Antibody Fv design against a T9SS type A sorting domain-containing protein from Bacteroides cellulosilyticus

The chemical problem here is a mixed surface. The target offers a greasy strand patch, but lysines crowd its edges and a few acids are scattered among them. A binder has to bury the greasy part while giving the charges suitable partners. The binder in question is an antibody Fv, a heavy-chain and a light-chain variable domain. The structures are models, and no measured affinity stands behind any "better" or "worse" below; those are predictions too.

The target, possibly one domain of the full protein: MYRSIDINKEGNIKIKYELKQNNDISLLLYDLEGRQLFAKSAVSQLSGHYHETIQIEKQSRGKYLLIIIVGDKKYVEKIVKF

The starting design, heavy chain and then light chain: VH: EVQLLESGGGLVQPGGSLRLSCAASGFTLDIFADTWVRQAPGKGLEWVSSISSNGVRTYYADSVKGRFTISRDNSKNTLYLQMNSLRAEDTAVYYCAKEGVFGPEPVLYILWGRGTLVTVSS VL: DIQMTQSPSSLSASVGDRVTITCRASQSVDNNLNWYQQKPGKAPKLLIYAVDKLLSGVPSRFSGSGSGTDFTLTISSLQPEDFATYYCQQDGIVSWTFGQGTKLEIK

Backbone model:
Amino acid sequence: MYRSIDINKEGNIKIKYELKQNNDISLLLYDLEGRQLFAKSAVSQLSGHYHETIQIEKQSRGKYLLIIIVGDKKYVEKIVKF
Amino acid sequence: EVQLLESGGGLVQPGGSLRLSCAASGFTLDIFADTWVRQAPGKGLEWVSSISSNGVRTYYADSVKGRFTISRDNSKNTLYLQMNSLRAEDTAVYYCAKEGVFGPEPVLYILWGRGTLVTVSS
Amino acid sequence: DIQMTQSPSSLSASVGDRVTITCRASQSVDNNLNWYQQKPGKAPKLLIYAVDKLLSGVPSRFSGSGSGTDFTLTISSLQPEDFATYYCQQDGIVSWTFGQGTKLEIK
Repeated sequence: MYRSIDINKEGNIKIKYELKQNNDISLLLYDLEGRQLFAKSAVSQLSGHYHETIQIEKQSRGKYLLIIIVGDKKYVEKIVKF
Repeated sequence: EVQLLESGGGLVQPGGSLRLSCAASGFTLDIFADTWVRQAPGKGLEWVSSISSNGVRTYYADSVKGRFTISRDNSKNTLYLQMNSLRAEDTAVYYCAKEGVFGPEPVLYILWGRGTLVTVSS
Repeated sequence: DIQMTQSPSSLSASVGDRVTITCRASQSVDNNLNWYQQKPGKAPKLLIYAVDKLLSGVPSRFSGSGSGTDFTLTISSLQPEDFATYYCQQDGIVSWTFGQGTKLEIK
């Protein structure tokens, strides 16, 4: 799956992805302590291009785990906030 | 600490039924899917079934489709496997496994229970 | 389905030897590849996740490498407590699949 993850100067995560077929999408973000900071769970979406923003400007510097679930597939992304 | 404990195993005749439970203790956020894996005596590990974190999607190995039903009860933080029409080849230790973010880094780990033995024998 | 093929099925080695176990996926699993150690009568123990990340408390003699479809577990200097069966596992899709296992016997 095509995907692009970026974190801007303010510490907000910007996620771009393409669905080539209709599918369910989950976006889940976790901090170092395992707290769920954001959840979009199993939302049905048509094929197309999507942009999502997760606001973490108030969160500490450090590492975060972003999990992207597309149907029965998962993608695990580490994010570092400076 | 997060722990998983399976229960409900035992001896059952072919065609019988058992319900396995997997209790999670400690505070855990459901991340991905809860899973049952089995291991027949002297054999390798075999995925049996998974249920998505919101409970909407269930998945089964071909060998158990139509006979086994995975479910969960969020109020009890417990995963279930209802096993019907049991066969001798279902004899195995059944493990529950849970994906989570554990430890000092935000990394996806897989936590396993100790397993519960199911014996299907005449 | 993603099939996982381990090689070898069994292996005998001496204390101090370097041991390698390979795992091949039938299609790419990206970095969603885990390694387990299992001793008789025990649940599988996760050693390595995401190809090459050691869990806390796993000895540094264990390492993992590979990408896509071809992966390797290495024990750099075999110890007596490393007698076990080792499994690779993909968790990139919800229907997990495991390699058939490699039984490591120490002489």

Numbering is sequential along each chain. On the target, Leu28, Tyr30, Leu65, Ile67 and Ile69 form the greasy patch, Lys73, Lys74 and Lys78 supply positive charge, and Asp24, Glu33 and Asp72 supply negative charge. In the starting model, heavy-chain Phe32 and Val101 covered greasy residues, heavy-chain Arg57 paired with Asp24, and heavy-chain Glu99 and light-chain Asp91 both paired with Lys74. Each design below changed the running best at that point.

1. The first replacement was heavy-chain p.Arg57Glu, in CDR-H2. Binding of the binder after it was predicted to be worse than that of the running best, so Arg57 stayed. Arg57 had formed a salt bridge with target Asp24. The model could not place Glu57 reliably, but a negative side chain facing an aspartate probably swaps attraction for repulsion.

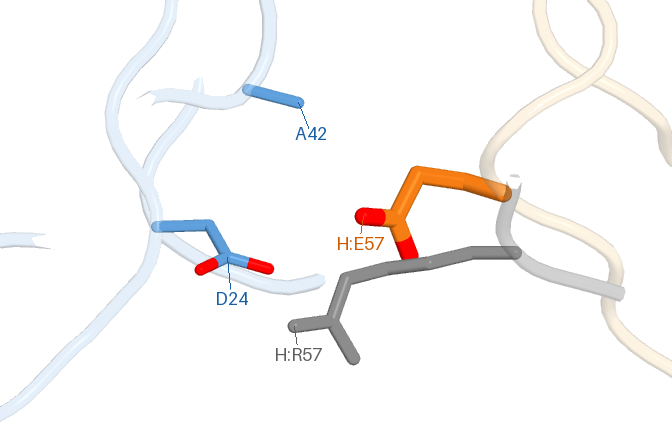
Heavy-chain p.Arg57Glu laid onto the earlier design's pose, near target Asp24 and Ala42, with the old side chain in gray, the new one in orange and the target's residues in blue. Only one of the repeated predictions is pictured each time, with dashes for its possible hydrogen bonds; the discussion ignores those that don't recur across predictions.

2. Next came heavy-chain p.Glu99Lys + p.Val101Phe, both in CDR-H3. For binding to the target, the pair was predicted to be detrimental, and the running best was unchanged. Glu99 had made a salt bridge with target Lys74, while Val101 had packed against Tyr30 and Gly34. Neither new side chain was placed with confidence. Lysine opposite Lys74 would likely repel, but the two replacements came together, so the share of each is unknown.

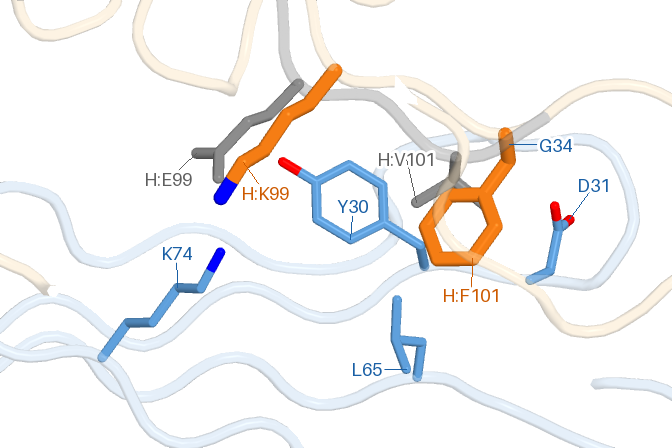
Heavy-chain p.Glu99Lys + p.Val101Phe laid onto the earlier design's pose, near target Tyr30, Asp31, Gly34, Leu65 and Lys74.

3. Heavy-chain p.Arg57Lys returned to the CDR-H2 position, this time keeping the positive charge. Scored on prediction, the verdict was a loss, and Arg57 stayed again. The arginine's salt bridge with target Asp24 was the contact at stake, and the lysine had no reliable placement. Since lysine carries the same charge, positive charge alone does not seem to be enough here; the contacts do not say what else arginine provides.

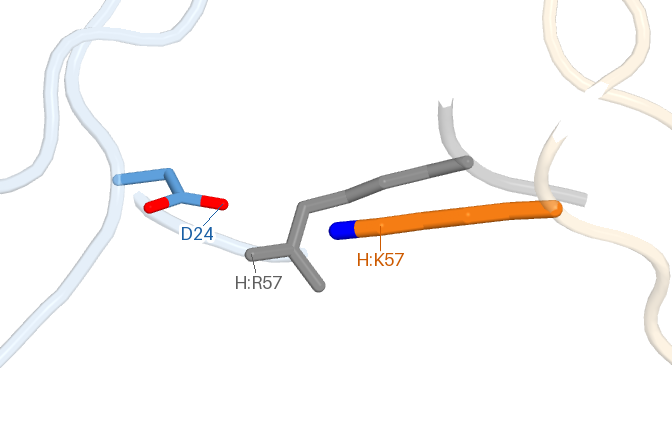
Heavy-chain p.Arg57Lys near target Asp24.

4. Heavy-chain p.Asn54Ala + p.Arg57Trp changed two CDR-H2 residues. The predicted consequence for complex formation with the target was a loss, so neither was kept. Asn54 had only brushed target Ser41 and Ala42, whereas Arg57 held the salt bridge with Asp24. Neither newcomer was confidently placed. Tryptophan has no charge to offer Asp24, which may be the main cost, though the pair was not separated.

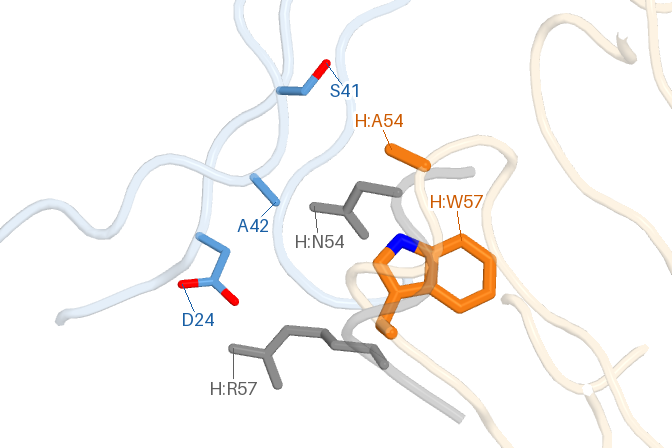
Heavy-chain p.Asn54Ala + p.Arg57Trp laid onto the earlier design's pose, near target Asp24, Ser41 and Ala42.

5. Light-chain p.Gly92Phe put a large aromatic into CDR-L3. If I had to sum it up in a word, it'd be better, and by a large predicted margin; Phe92 joined the running best. Gly92 had offered only a backbone-to-backbone hydrogen bond with target Lys74. Phe92 kept that bond and also packed against Lys73, Lys74 and Tyr75. The added contact surface is the likely reason.

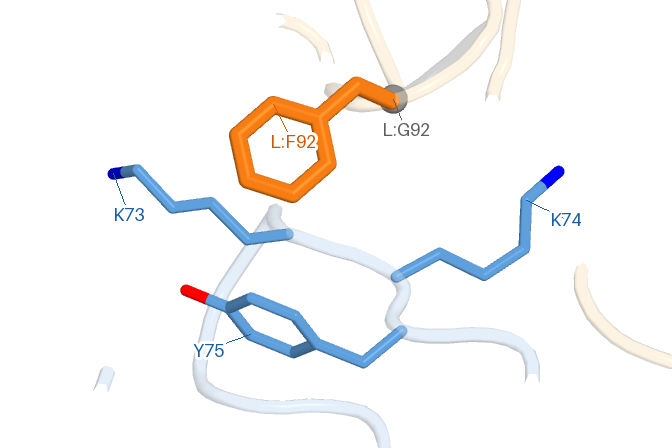
Light-chain p.Gly92Phe near target Lys73, Lys74 and Tyr75.

6. Light-chain p.Ile93Trp enlarged the neighboring CDR-L3 residue. Binding of the binder after this replacement was predicted to be worse than that of the running best, and Ile93 stayed. Ile93 had packed against target Lys73; Trp93 touched both Asp72 and Lys73. Heavy-chain Phe32 also gained Leu28 and Ile67, but heavy-chain Ile31 lost Tyr30 and light-chain Asp91 lost its salt bridge with Lys74. The bulky ring perhaps disturbed its surroundings more than it helped.

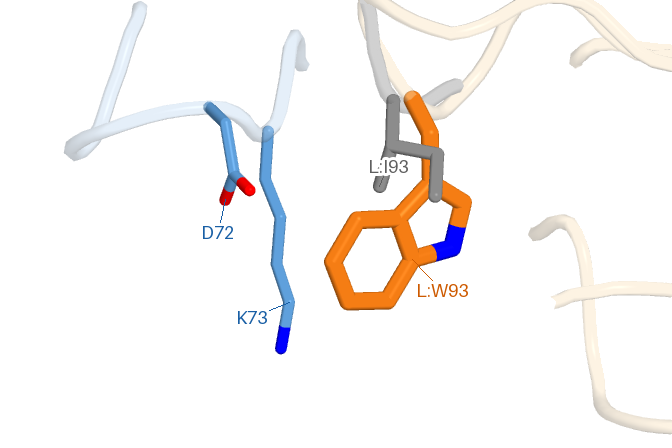
Light-chain p.Ile93Trp near target Asp72 and Lys73.

7. Heavy-chain p.Leu108Phe + light-chain p.Phe92Gln altered CDR-H3 and CDR-L3 together. For binding to the target, the pair was predicted to be neutral, and the running best was left as it was. Phe108 kept Leu108's contacts with target Ile67 and Lys74 but not the one with Val76. Gln92 kept the backbone bond to Lys74 and lost the ring's packing. Heavy-chain Pro106 also let go of Lys63. These contacts suggest a cost, so they do not explain the tie.

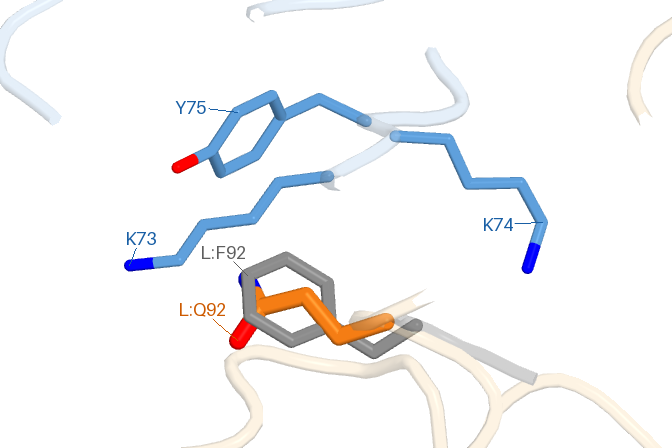
The light-chain p.Phe92Gln part of this design, near target Lys73, Lys74 and Tyr75.

8. Heavy-chain p.Asp30Asn removed a negative charge from CDR-H1. Scored on prediction, the verdict was neutral, and Asp30 was retained. The backbone of Asp30 had hydrogen-bonded to target Tyr30, and Asn30 merely grazed that residue. As the lost bond had not involved the side chain, the charge itself was probably of little importance in this pose.

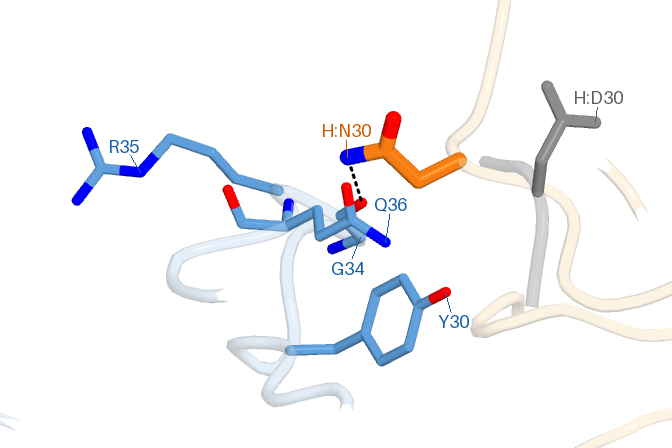
Heavy-chain p.Asp30Asn, with the old binder laid onto the new pose, near target Tyr30, Gly34, Arg35 and Gln36.

9. Heavy-chain p.Phe32Leu exchanged an aromatic for a smaller greasy residue in CDR-H1. The predicted consequence for complex formation with the target was no real difference, so Phe32 stayed. Phe32 had packed against Ile69 and Lys74; Leu32 packed against Leu28, Ile67 and Lys74. Light-chain Asp91 lost its salt bridge with Lys74. Leucine is greasy too, which probably let it cover the patch about as well.

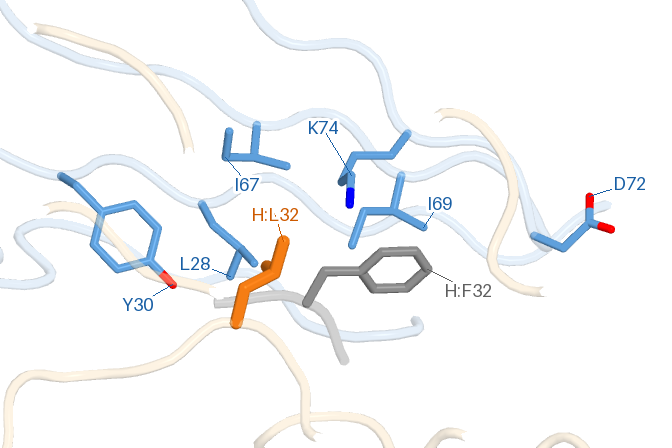
Heavy-chain p.Phe32Leu near target Leu28, Tyr30, Ile67, Ile69, Asp72 and Lys74.

10. Light-chain p.Ile93Pro went back to the middle of CDR-L3. If I had to sum it up in a word, it'd be worse, and far worse by prediction; Ile93 stayed. Its packing against target Lys73 was the contact at risk, and Pro93 could not be placed reliably. Proline restricts the backbone, so it may have upset a loop whose neighboring residues bond to the target through theirs.

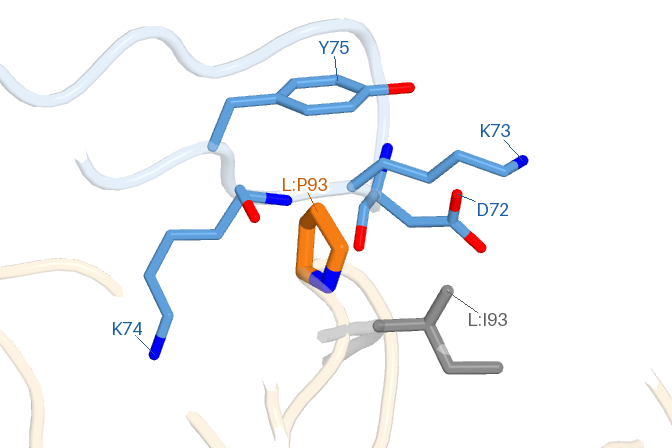
Light-chain p.Ile93Pro laid onto the earlier design's pose, near target Asp72, Lys73, Lys74 and Tyr75.

11. Light-chain p.Val94Arg brought a positive charge to the end of that loop stretch. Binding of the binder after it was predicted to be better than that of the running best, and Arg94 was carried forward. Val94 had packed against target Asp72 and shared a backbone bond with it; Arg94 only skimmed it. Elsewhere, heavy-chain Asp30 gained a side-chain bond to the backbone of Gln36, Phe32 gained Leu28 and Ile67, and Ile31 lost Tyr30. Positive charge near Asp72 may help, although no salt bridge appeared.

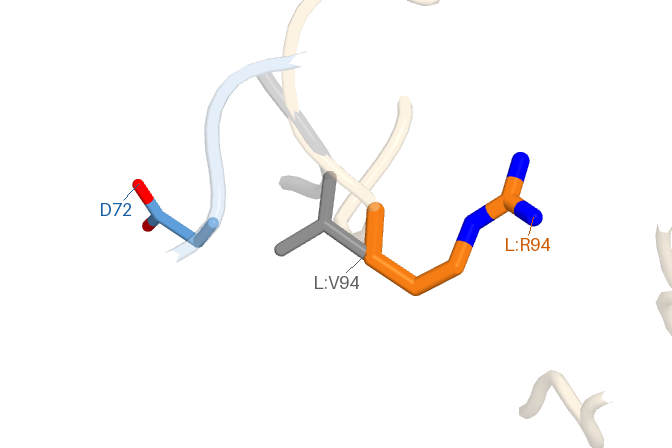
Light-chain p.Val94Arg near target Asp72.

12. Light-chain p.Phe92Tyr added just a hydroxyl to the aromatic ring. For binding to the target, it was predicted to be strongly detrimental, and Phe92 stayed. Phe92 had packed against target Lys73, Lys74 and Tyr75 while its backbone bonded to Lys74. Tyr92 had no trustworthy placement. For so small a change, the contacts do not explain so large a drop.

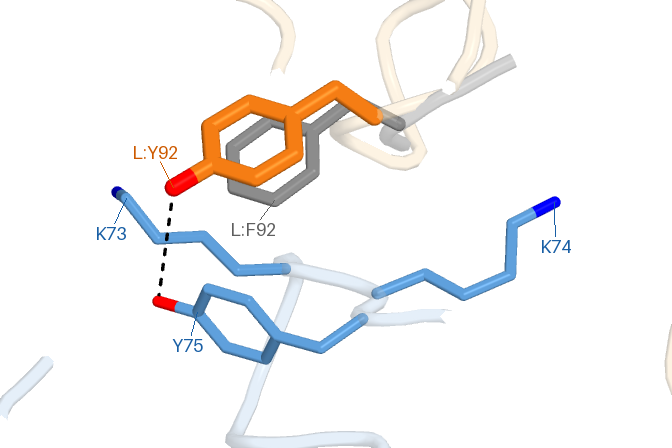
Light-chain p.Phe92Tyr near target Lys73, Lys74 and Tyr75.

13. Heavy-chain p.Gly103Ala + p.Pro106Leu changed two CDR-H3 residues. Scored on prediction, the verdict was a large loss, and both originals were kept. Residue 103 skimmed target Leu32 before and after. Pro106 had packed against Leu32, Lys63, Leu65 and Lys78, and Leu106 held none of them steadily. Heavy-chain Phe32 also lost Leu28 and Ile69, and the Asp30 bond to Gln36 vanished. Lost packing is a plausible cause, but the pair was never split.

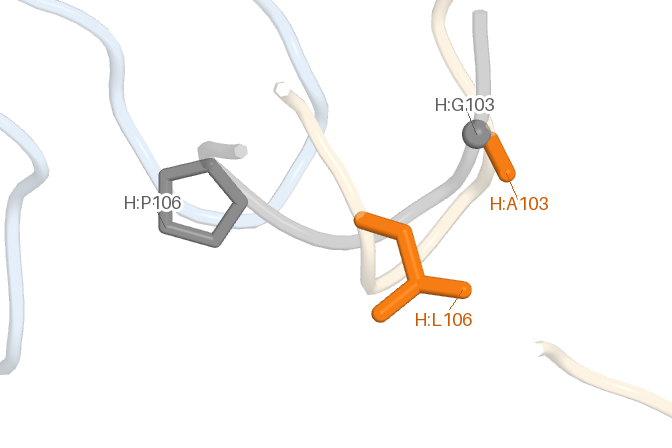
Heavy-chain p.Gly103Ala + p.Pro106Leu, with the old binder laid onto the new pose and no target residue close enough to be drawn.

14. Heavy-chain p.Phe32Leu was scored again, now with light-chain Arg94 present. The predicted consequence for complex formation with the target was a loss, so Phe32 stayed. In this pose Phe32 had reached target Leu28, Ile67, Ile69 and Lys74, while Leu32 kept only Ile67. Heavy-chain Val101, Pro106 and Leu108 each lost a contact as well. Phenylalanine now had more packing to lose, which may be why the same replacement no longer came out even.

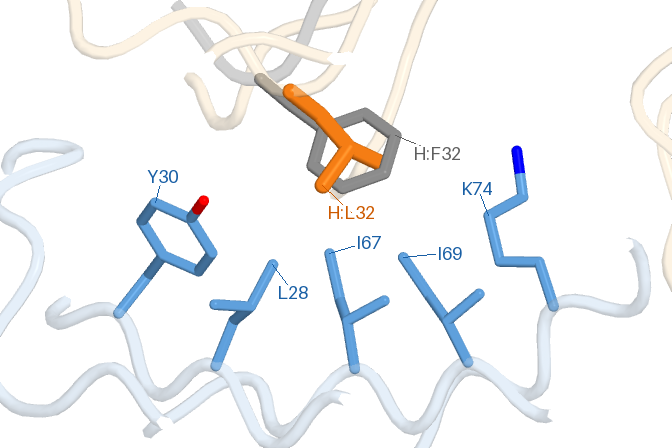
Heavy-chain p.Phe32Leu near target Leu28, Tyr30, Ile67, Ile69 and Lys74.

15. Heavy-chain p.Glu105Gln + p.Leu108Lys made CDR-H3 less negative and less greasy. If I had to sum it up in a word, it'd be better, by prediction, and both replacements were carried forward. Glu105 had a salt bridge with target Lys63; Gln105 packed against Glu33 instead, where a neutral side chain probably sits more easily than an acid. Leu108 had packed against Leu65, Ile67 and Lys74, but Lys108 held nothing steadily. The pose shifted: heavy-chain Ile31 gained Leu28 and Ile69, and Tyr59 gained Asp72, while Asp30, Val101 and Pro106 lost contacts. The credit cannot be divided.

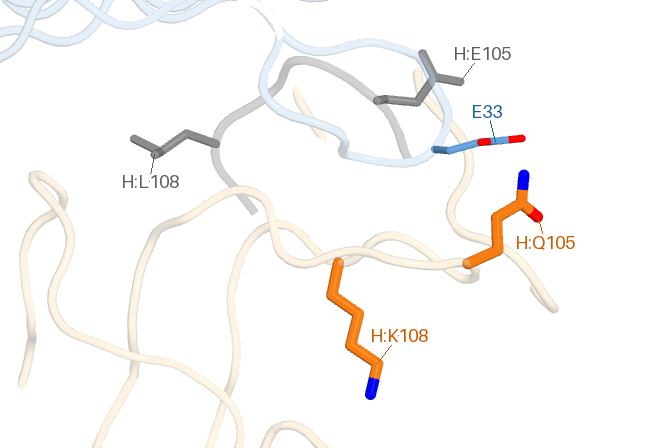
Heavy-chain p.Glu105Gln + p.Leu108Lys, with the old binder laid onto the new pose, near target Glu33.

16. Heavy-chain p.Ala33Asp + p.Gly103Ala touched CDR-H1 and CDR-H3. Binding of the binder after this pair was predicted to be far worse than that of the running best, which stayed in place. Ala33 had no steady contact with the target, and Gly103 only grazed Glu33 and Gly34. Neither replacement was confidently placed, so the contacts do not explain the drop.

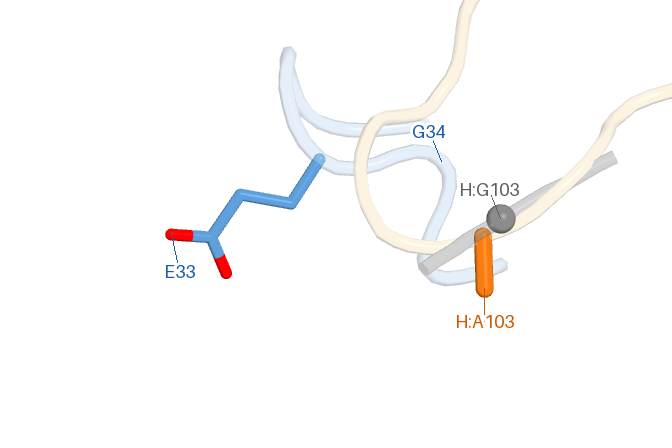
The heavy-chain p.Gly103Ala part of this design laid onto the earlier design's pose, near target Glu33 and Gly34.

17. Heavy-chain p.Ala33Asp was then scored alone. For binding to the target, it was predicted to be strongly detrimental, and Ala33 stayed. Asp33 did form a salt bridge with target Lys74, but the pose shifted, light-chain Asp91 lost its own salt bridge with Lys74, and heavy-chain Ile31 lost Ile69. The new acid probably competed for a lysine that was already paired. On its own, this replacement was enough for a large predicted loss.

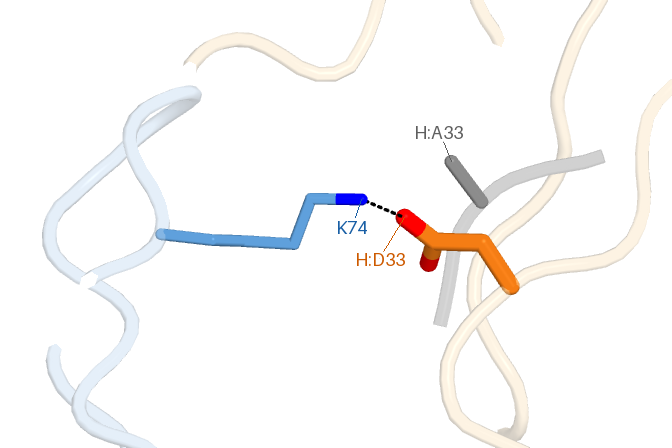
Heavy-chain p.Ala33Asp near target Lys74.

18. Light-chain p.Asn32Asp swapped a neutral amide for an acid in CDR-L1. Scored on prediction, the verdict was a large loss, and Asn32 was kept. Its side chain had hydrogen-bonded to the backbone of target Lys74. Asp32 is similar in size but could not be placed reliably, so the added negative charge is the likeliest culprit.

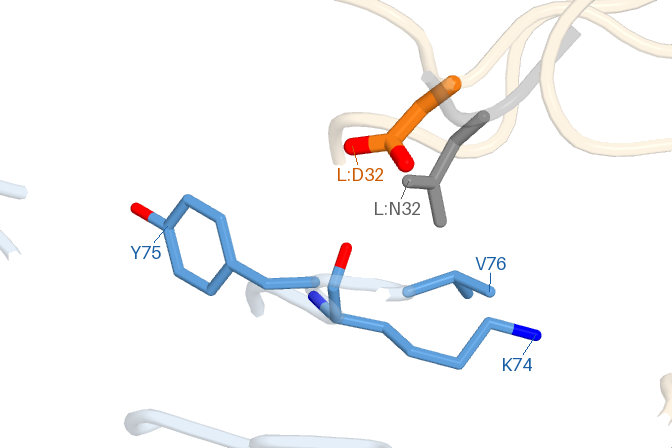
Light-chain p.Asn32Asp laid onto the earlier design's pose, near target Lys74, Tyr75 and Val76.

The overall best was therefore the design from paragraph 15, carrying light-chain p.Gly92Phe + p.Val94Arg and heavy-chain p.Glu105Gln + p.Leu108Lys. It was predicted to bind far better than the starting design: VH: EVQLLESGGGLVQPGGSLRLSCAASGFTLDIFADTWVRQAPGKGLEWVSSISSNGVRTYYADSVKGRFTISRDNSKNTLYLQMNSLRAEDTAVYYCAKEGVFGPQPVKYILWGRGTLVTVSS VL: DIQMTQSPSSLSASVGDRVTITCRASQSVDNNLNWYQQKPGKAPKLLIYAVDKLLSGVPSRFSGSGSGTDFTLTISSLQPEDFATYYCQQDFIRSWTFGQGTKLEIK

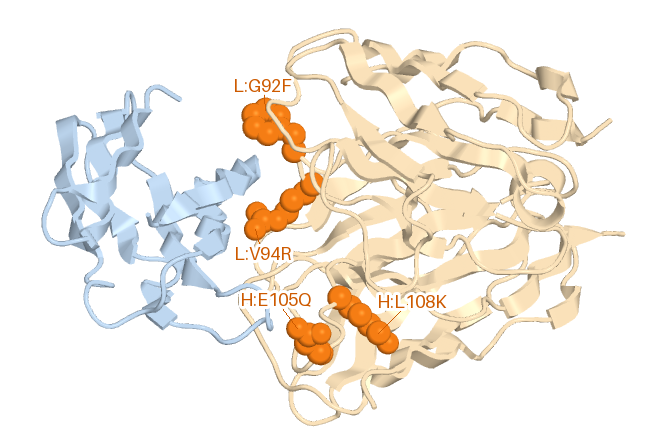
The whole final complex, with the target in pale blue, the binder in pale orange and the side chains that differ from the start as orange spheres.

What does this target want from a binder? The predictions favor greasy side chains from CDR-H1 over the strand patch: heavy-chain Ile31 and Phe32 on Leu28 and Ile69, with Phe32 also on Ile67. Leucine at 32 broke even in one background and lost in a later one, so phenylalanine is the safer choice. Heavy-chain 57 should stay arginine, facing Asp24; glutamate and lysine both scored worse, as did tryptophan alongside a second change.

In CDR-L3, the predictions favor phenylalanine at 92 over glycine and strongly over tyrosine, so "any aromatic" is the wrong lesson. Glutamine there tied, but only together with another replacement. Position 93 did best as isoleucine, with tryptophan worse and proline much worse. Arginine at 94 beat valine, and in the final model its side chain bonds to the backbone of Gly71.

Lys74 is the charged center of the site. Heavy-chain Glu99 and light-chain Asp91 pair with it, and light-chain Asn32 bonds to its backbone. More acid nearby is not predicted to help: aspartate at heavy-chain 33 or light-chain 32 cost a great deal. Glutamine at heavy-chain 105 with lysine at 108 is favored as a pair only, and the losses seen when heavy-chain 99 and 101, or 103 and 106, changed together cannot be pinned on one residue.